A phenylalanine on one of the target's helices sits at the heart of this site, ringed by side chains from the binder. The target is an ArnR1-like winged helix-turn-helix domain-containing protein from the TACK group, possibly just one domain of it. All structures here are models, and the effects on binding are estimates that no experiment has checked.

Target sequence: MWWRLLKFKRSYYEIIYDILRFCVKPRRISGIAQHCNLNTVNAKKYLEELTRKGLIKKIDDSYITSEKGFEYLKAFEEFYRLLFA

Starting binder sequence: QDISIEAFEKLIELIEKLSPDDSDFYKELLIKLLLFFYGPDDDDPYDEDEYEELKEEIKKSVEKMDKEQIKKAIKELLKIFIIYFFNQ

That phenylalanine is target F79, and the 88-residue minibinder meets it with helices 2 and 4. Each candidate makes substitutions in the running best, initially the starting binder, and is compared with it.

What does Y46->A/Q69->W do? Binder Y46, in a loop, lies against target F8 and hydrogen-bonds to the K9 backbone, while Q69 on helix 4 grazes target L82. Predicted affinity decreases. W69 reaches target L82 and A85, but A46 makes no steady contact, and binder E53 and L54 also lose F8. Removing the ring may loosen this patch.

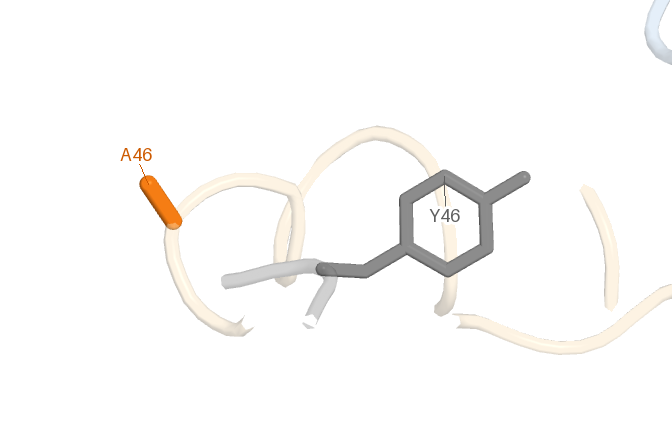
Y46->A, with the old binder laid onto the new pose, the old side chain gray and the new orange; target residues, blue in close-ups, are too distant to be drawn. Here and below, any dashes link polar atoms that lie close in one sampled model; the text follows the consensus of the predictions, so the two can differ.

How does E57->L/Y84->W/F85->M fare? E57 on helix 3 touches target F8. On helix 4, Y84 hydrogen-bonds to target Y12 and nestles among Y13, K53, L55 and Y72, while F85 brushes Y13 and K53. This is a poorer predicted binder, with no reliable placement on the target. Tryptophan may be too bulky for the tyrosine's niche, though any of the substitutions could be responsible.

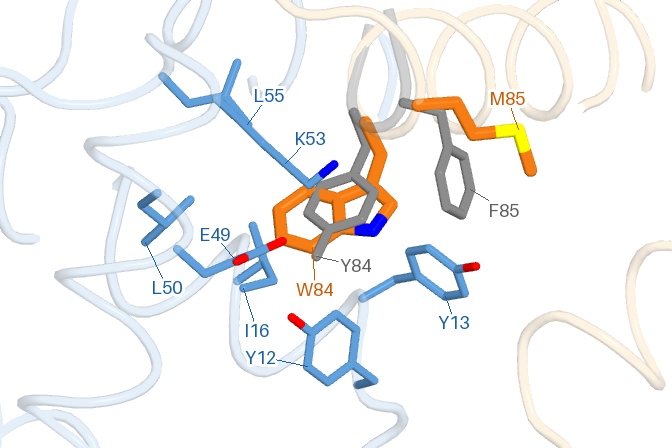
Y84->W/F85->M with target Y12, Y13, K53 and L55.

What about E76->H/I80->V/F85->L, all on helix 4? E76 rests against target E78 and F79, I80 sits among target Y72, A75, F76 and F79, and F85 is peripheral. The calculation strongly disfavors the combination. It finds no trustworthy binding arrangement, so the contacts cannot show which substitution matters.

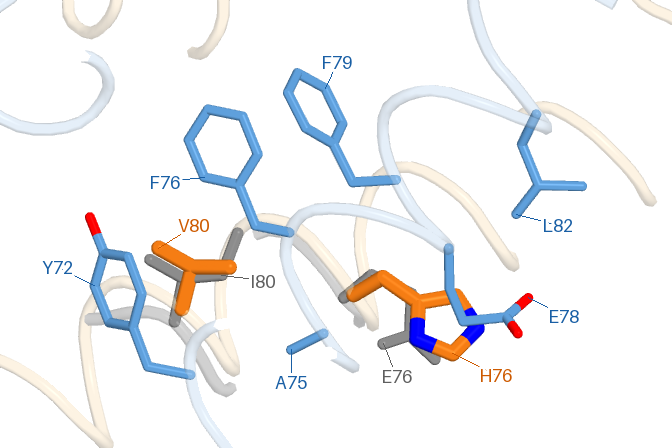
I80->V/E76->H with target Y72, A75, F76, E78 and F79.

What follows from L54->E/K79->E/I80->P? L54 on helix 3 contacts target W3 and F8, binder K79 skims target A75, and I80 occupies its largely aromatic patch. The set is predicted to weaken binding greatly, and the binder's position becomes uncertain. Proline probably disrupts helix 4, and glutamate is a poor replacement for a leucine facing aromatic rings.

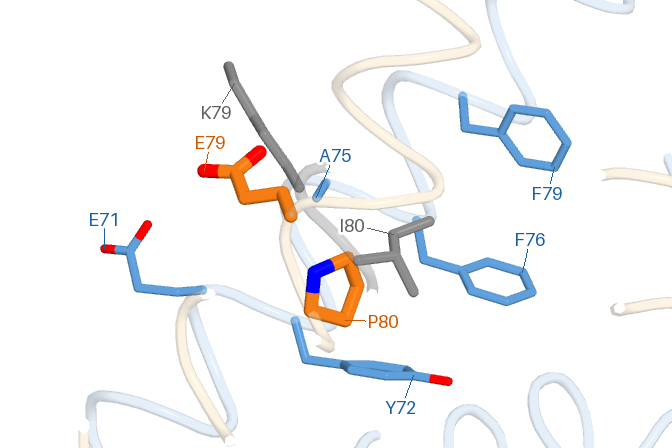
I80->P/K79->E, laid onto the earlier design's pose, with target Y72, A75, F76 and F79.

How does the interface respond to F37->Y/D44->E? F37 on helix 2 meets target Y13, F76 and F79, and the loop residue D44 forms a salt bridge with target K9. Predicted affinity decreases sharply, with no dependable model of the complex. The added hydroxyl may crowd the aromatic cluster, or the longer acid may misalign the salt bridge.

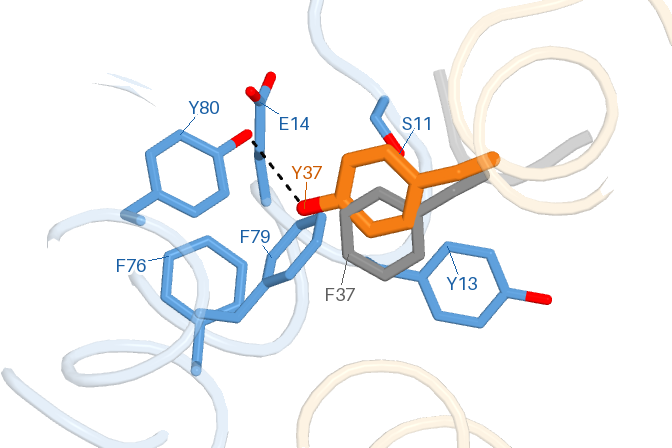
F37->Y with target Y13, F76, F79 and Y80.

What happens with I83->R/F85->Y at the end of helix 4? I83 lies along target K68, E71 and Y72, its backbone hydrogen-bonded to K68, while F85 only brushes the target. The pair is predicted to be very harmful, and no convincing complex emerges. Arginine might suit E71, but it would also replace a hydrophobic contact and bring positive charge near K68.

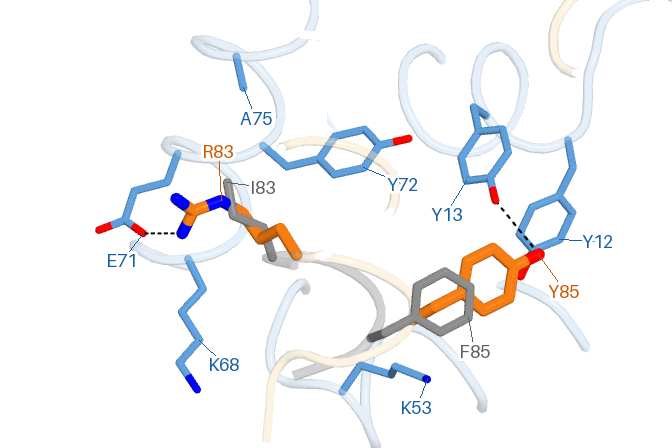
I83->R/F85->Y with target Y13, K53, K68, E71 and Y72.

Where does Q1->V/I58->V/I80->E lead? Q1 has no steady target contact, I58 on helix 3 touches target W3, and I80 faces the patch around target F76. The result is a much poorer predicted binder whose placement is unresolved. The likeliest cost is burying glutamate's charge among nonpolar side chains.

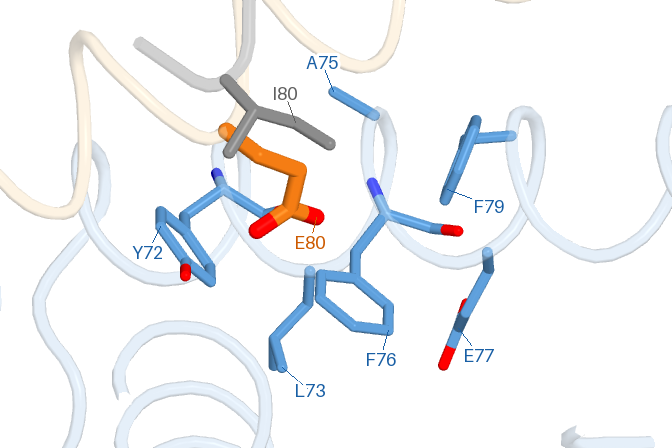
I80->E, laid onto the earlier design's pose, with target Y72, A75, F76 and F79.

What is the effect of F37->V/E53->W? F37 sits in the target's Y13, F76 and F79 cluster, and E53 on helix 3 leans on target F8. This candidate is heavily disfavored by the calculation, which cannot place it reliably. Valine is probably too short to fill the ring's space, though the bulky tryptophan may contribute.

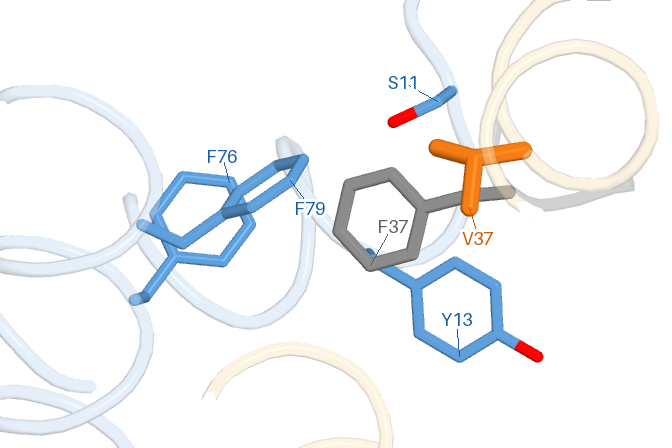
F37->V with target S11, Y13, F76 and F79.

How does E50->D/I58->L/L77->N compare? On helix 3, E50 grazes target F8 and I58 touches W3, while L77 on helix 4 covers target F79. Predicted affinity decreases steeply, and no arrangement is credible. Asparagine is the most suspect change, since it puts a polar amide against a phenyl ring.

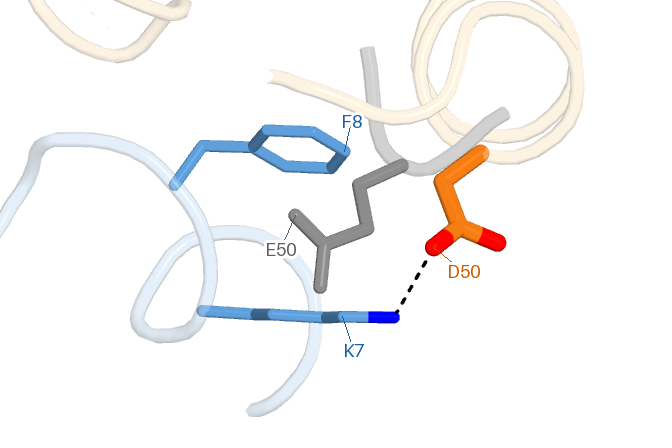
E50->D with target K7 and F8.

What comes of F37->Y/N87->Q? F37 occupies the aromatic cluster, and N87, in the binder's tail, has only fleeting contact with target K53 and K68. The pair is predicted to weaken binding severely, again without a reliable complex. Tyrosine has now fared badly with different partners, which suggests little room for its hydroxyl.

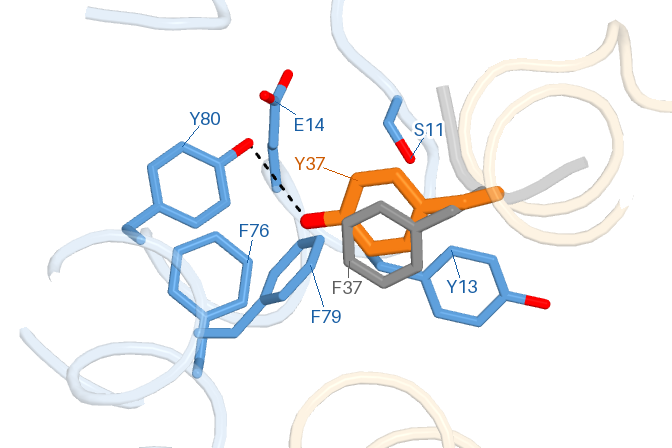
F37->Y with target S11, Y13, E14, F76, F79 and Y80.

What does P40->S/I80->V bring? P40, in the loop after helix 2, makes no steady contact, and I80 touches target Y72, A75, F76 and F79. Predicted affinity increases greatly, and this becomes the running best. S40 has no steady contact either. V80 gives up F79, while binder F37 gains target S11, E14 and Y80. A freer loop or a smaller neighbor may let F37 settle deeper, but the effects cannot be separated. Valine itself evidently can fit, despite its earlier showing with E76->H/F85->L.

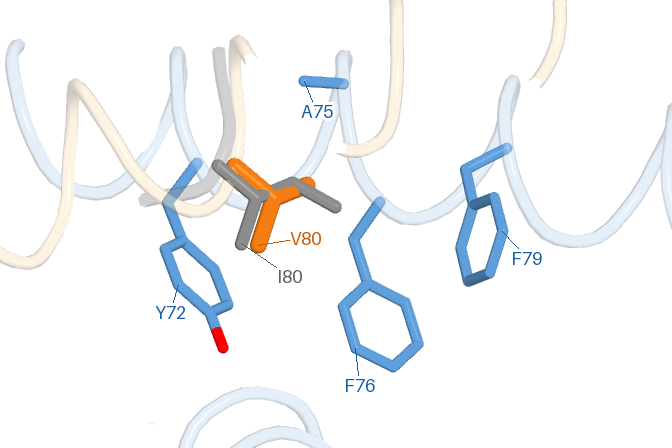
I80->V with target Y72, A75, F76 and F79.

How does helix 4 take L77->I/I83->L/Y84->L? L77 covers target F79, I83 runs along target K68, E71 and Y72, and Y84 fills its niche, hydrogen-bonded to target Y12. The set is predicted to be harmless but offers no gain, so it is not kept. I77 and L83 retain their nonpolar contacts, and L84 still meets target Y12, Y13 and Y72 without the hydroxyl's bond. Hydrophobic bulk seems to do much of the work here.

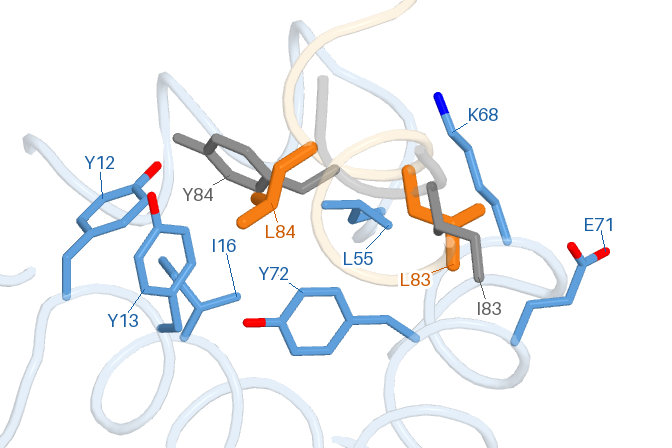
Y84->L/I83->L with target Y12, Y13, K68, E71 and Y72.

What about F36->Y/E76->N/L77->V? F36 on helix 2 now just skims target Y13, E76 touches target E78 and F79, and L77 adjoins F79. This is a far poorer predicted binder. Each new side chain keeps the same partners, so the contacts leave the drop unexplained. Shorter residues may simply cover F79 less well.

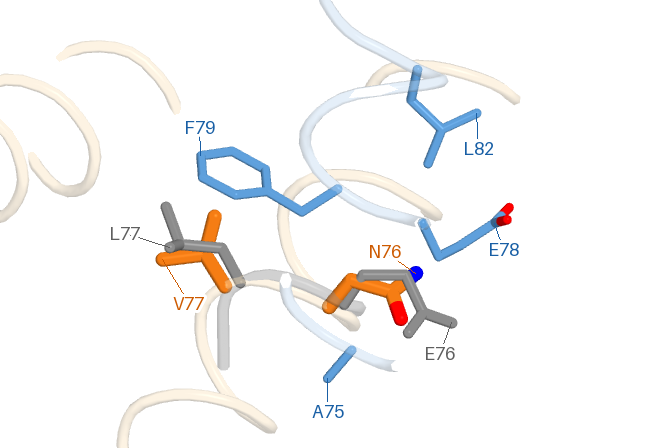
E76->N/L77->V with target A75, E78, F79 and L82.

What happens with F37->K/F81->Q/F85->W? F37 now contacts target S11, Y13, E14, F76, F79 and Y80, and both F81 and F85 lean on Y13 from helix 4. The calculation disfavors this by a wide margin and finds no dependable placement. Charged and polar replacements probably strip away the hydrophobic cover around Y13.

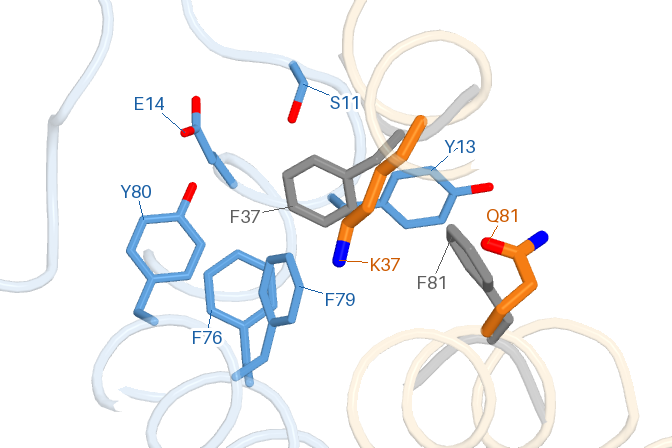
F37->K/F81->Q with target Y13, E14, F76, F79 and Y80.

How does F81->K/Y84->F fare? Both old rings touch target Y13, and Y84 also hydrogen-bonds to target Y12. The pair is predicted to be very harmful, leaving the complex poorly defined. Since the candidate with L84 managed without that hydrogen bond, lysine at 81 is the likelier cause.

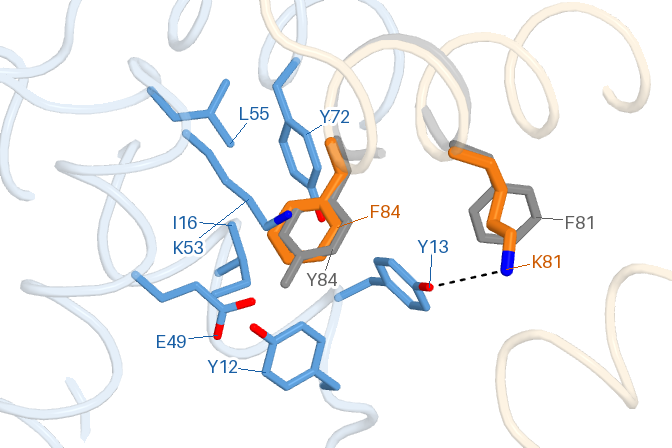
Y84->F/F81->K with target Y12, Y13, K53 and Y72.

What is the effect of Y46->M/L77->V? Binder Y46 lies against target F8 and K9, hydrogen-bonding to the K9 backbone, and L77 rests on target F79. Predicted affinity decreases markedly. M46 keeps only its contact with K9. V77 still touches F79, but binder F37 loses target S11, E14 and Y80. Both candidates with V77 fare badly, hinting that valine is too small there.

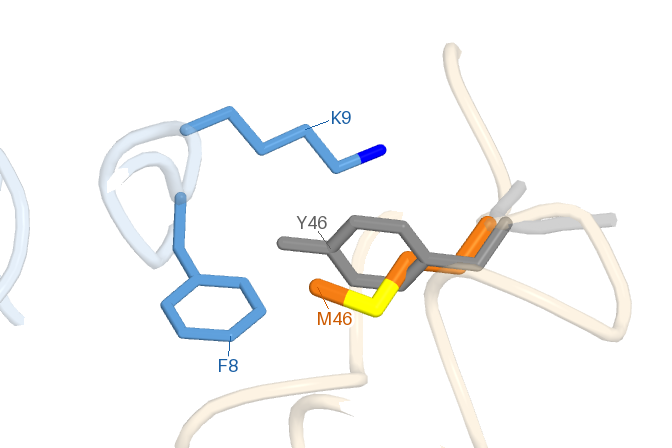
Y46->M with target F8 and K9.

Where does Y38->F/E56->K/S61->E lead? Y38 on helix 2 touches target L5, S11 and E14 and hydrogen-bonds to E14 and Y80. On helix 3, E56 has no steady contact and S61 hydrogen-bonds to target R4. The set is predicted to strengthen binding and becomes the running best. F38 meets target L5, E14 and L83, K56 has no steady partner, and E61 touches target M1 and W2, hydrogen-bonding to the M1 backbone. Binder S40 and P45 gain backbone hydrogen bonds to target Y12 and K9. Phenylalanine may suit the leucines, and glutamate may secure the target's N-terminus, but neither is tested alone.

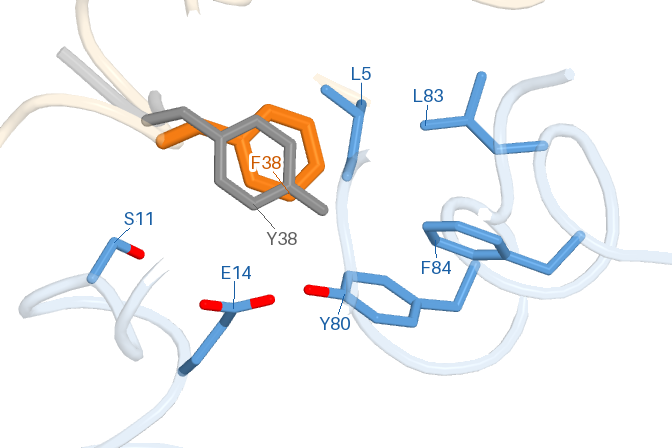
Y38->F with target L5, S11, E14, Y80 and L83.

What does S4->H/Y46->M do? S4, near the binder's N-terminus, has no steady contact, and Y46 touches target F8 and K9. Predicted affinity is about unchanged, and the candidate is not kept. H4 finds no steady partner, while M46 holds F8. A long hydrophobic side chain apparently suffices in this setting, which adds to the suspicion that V77 caused the earlier drop.

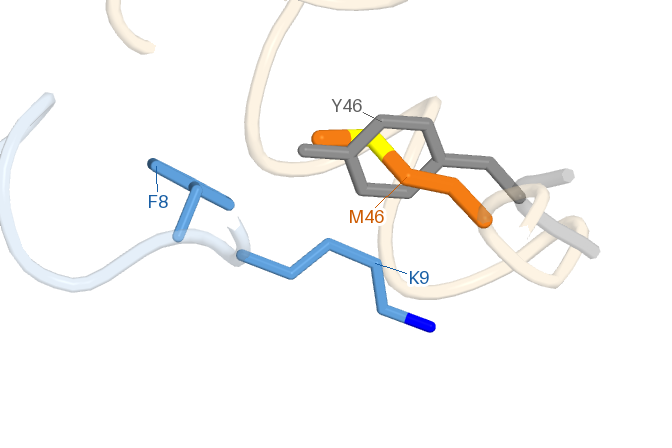
Y46->M with target F8 and K9.

What comes of F37->H/E76->Q? F37 contacts target Y13, F76, F79 and Y80, its backbone hydrogen-bonded to S11. E76 touches target F79 and sits near the like charge of E78. The pair is disfavored by the calculation. H37 stays in the cluster and hydrogen-bonds to Y80, while Q76 removes the like-charge pairing and bonds to the target's A75 backbone. These polar gains may not repay the loss of phenylalanine's larger, nonpolar ring.

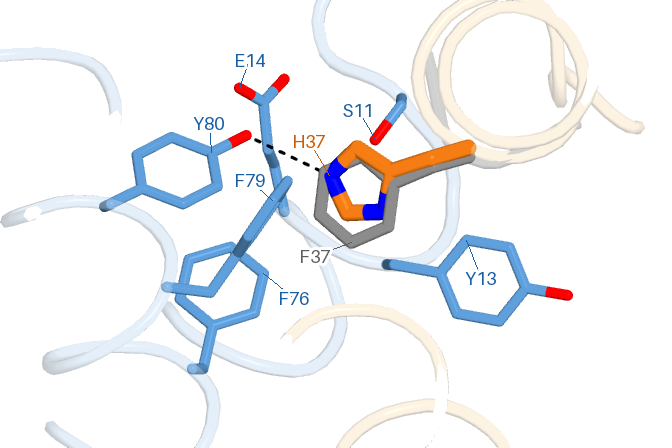
F37->H with target Y13, F76, F79 and Y80.

The overall best carries Y38->F/P40->S/E56->K/S61->E/I80->V. It is a far better predicted binder than the start, and its interface is modeled with confidence.

Final binder sequence: QDISIEAFEKLIELIEKLSPDDSDFYKELLIKLLLFFFGSDDDDPYDEDEYEELKKEIKKEVEKMDKEQIKKAIKELLKVFIIYFFNQ

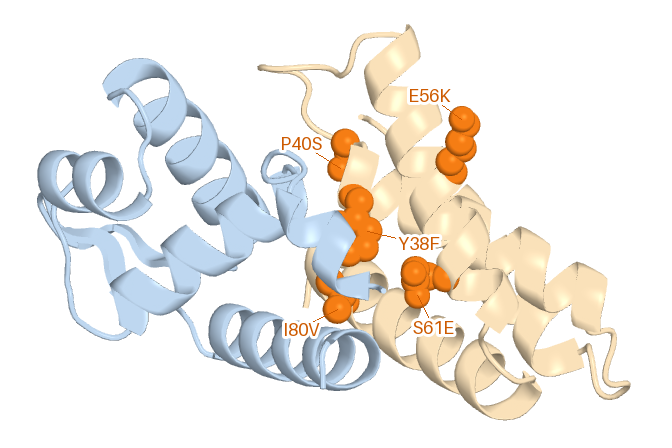
The final complex, with the target pale blue, the binder pale orange and side chains that differ from the start as orange spheres.

The predictions favor a hydrophobic core against target Y13, F76, F79 and Y80. Binder position 37 does best as phenylalanine, with leucine or isoleucine at 77 covering F79 and phenylalanine at 81 against Y13. Valine suits position 80, at least alongside S40. Positions 83 and 84 need hydrophobic bulk near target Y72, and leucine can serve at both.

Toward the target's N-terminus, the favored design places F38 against target L5 and L83, E61 beside M1 and W2, and tyrosine or methionine at 46 against F8. Its loop adds backbone hydrogen bonds and a salt bridge from binder D44 to target K9.

The predictions argue against replacing F37, even with tyrosine, and against alanine at 46, valine or asparagine at 77, proline or glutamate at 80, polar side chains at 81, arginine at 83 and tryptophan at 84. Each warning comes from combined substitutions, so the broad pattern is the safest guide: keep the target's aromatic rings snugly covered by nonpolar side chains, with charges at the rim.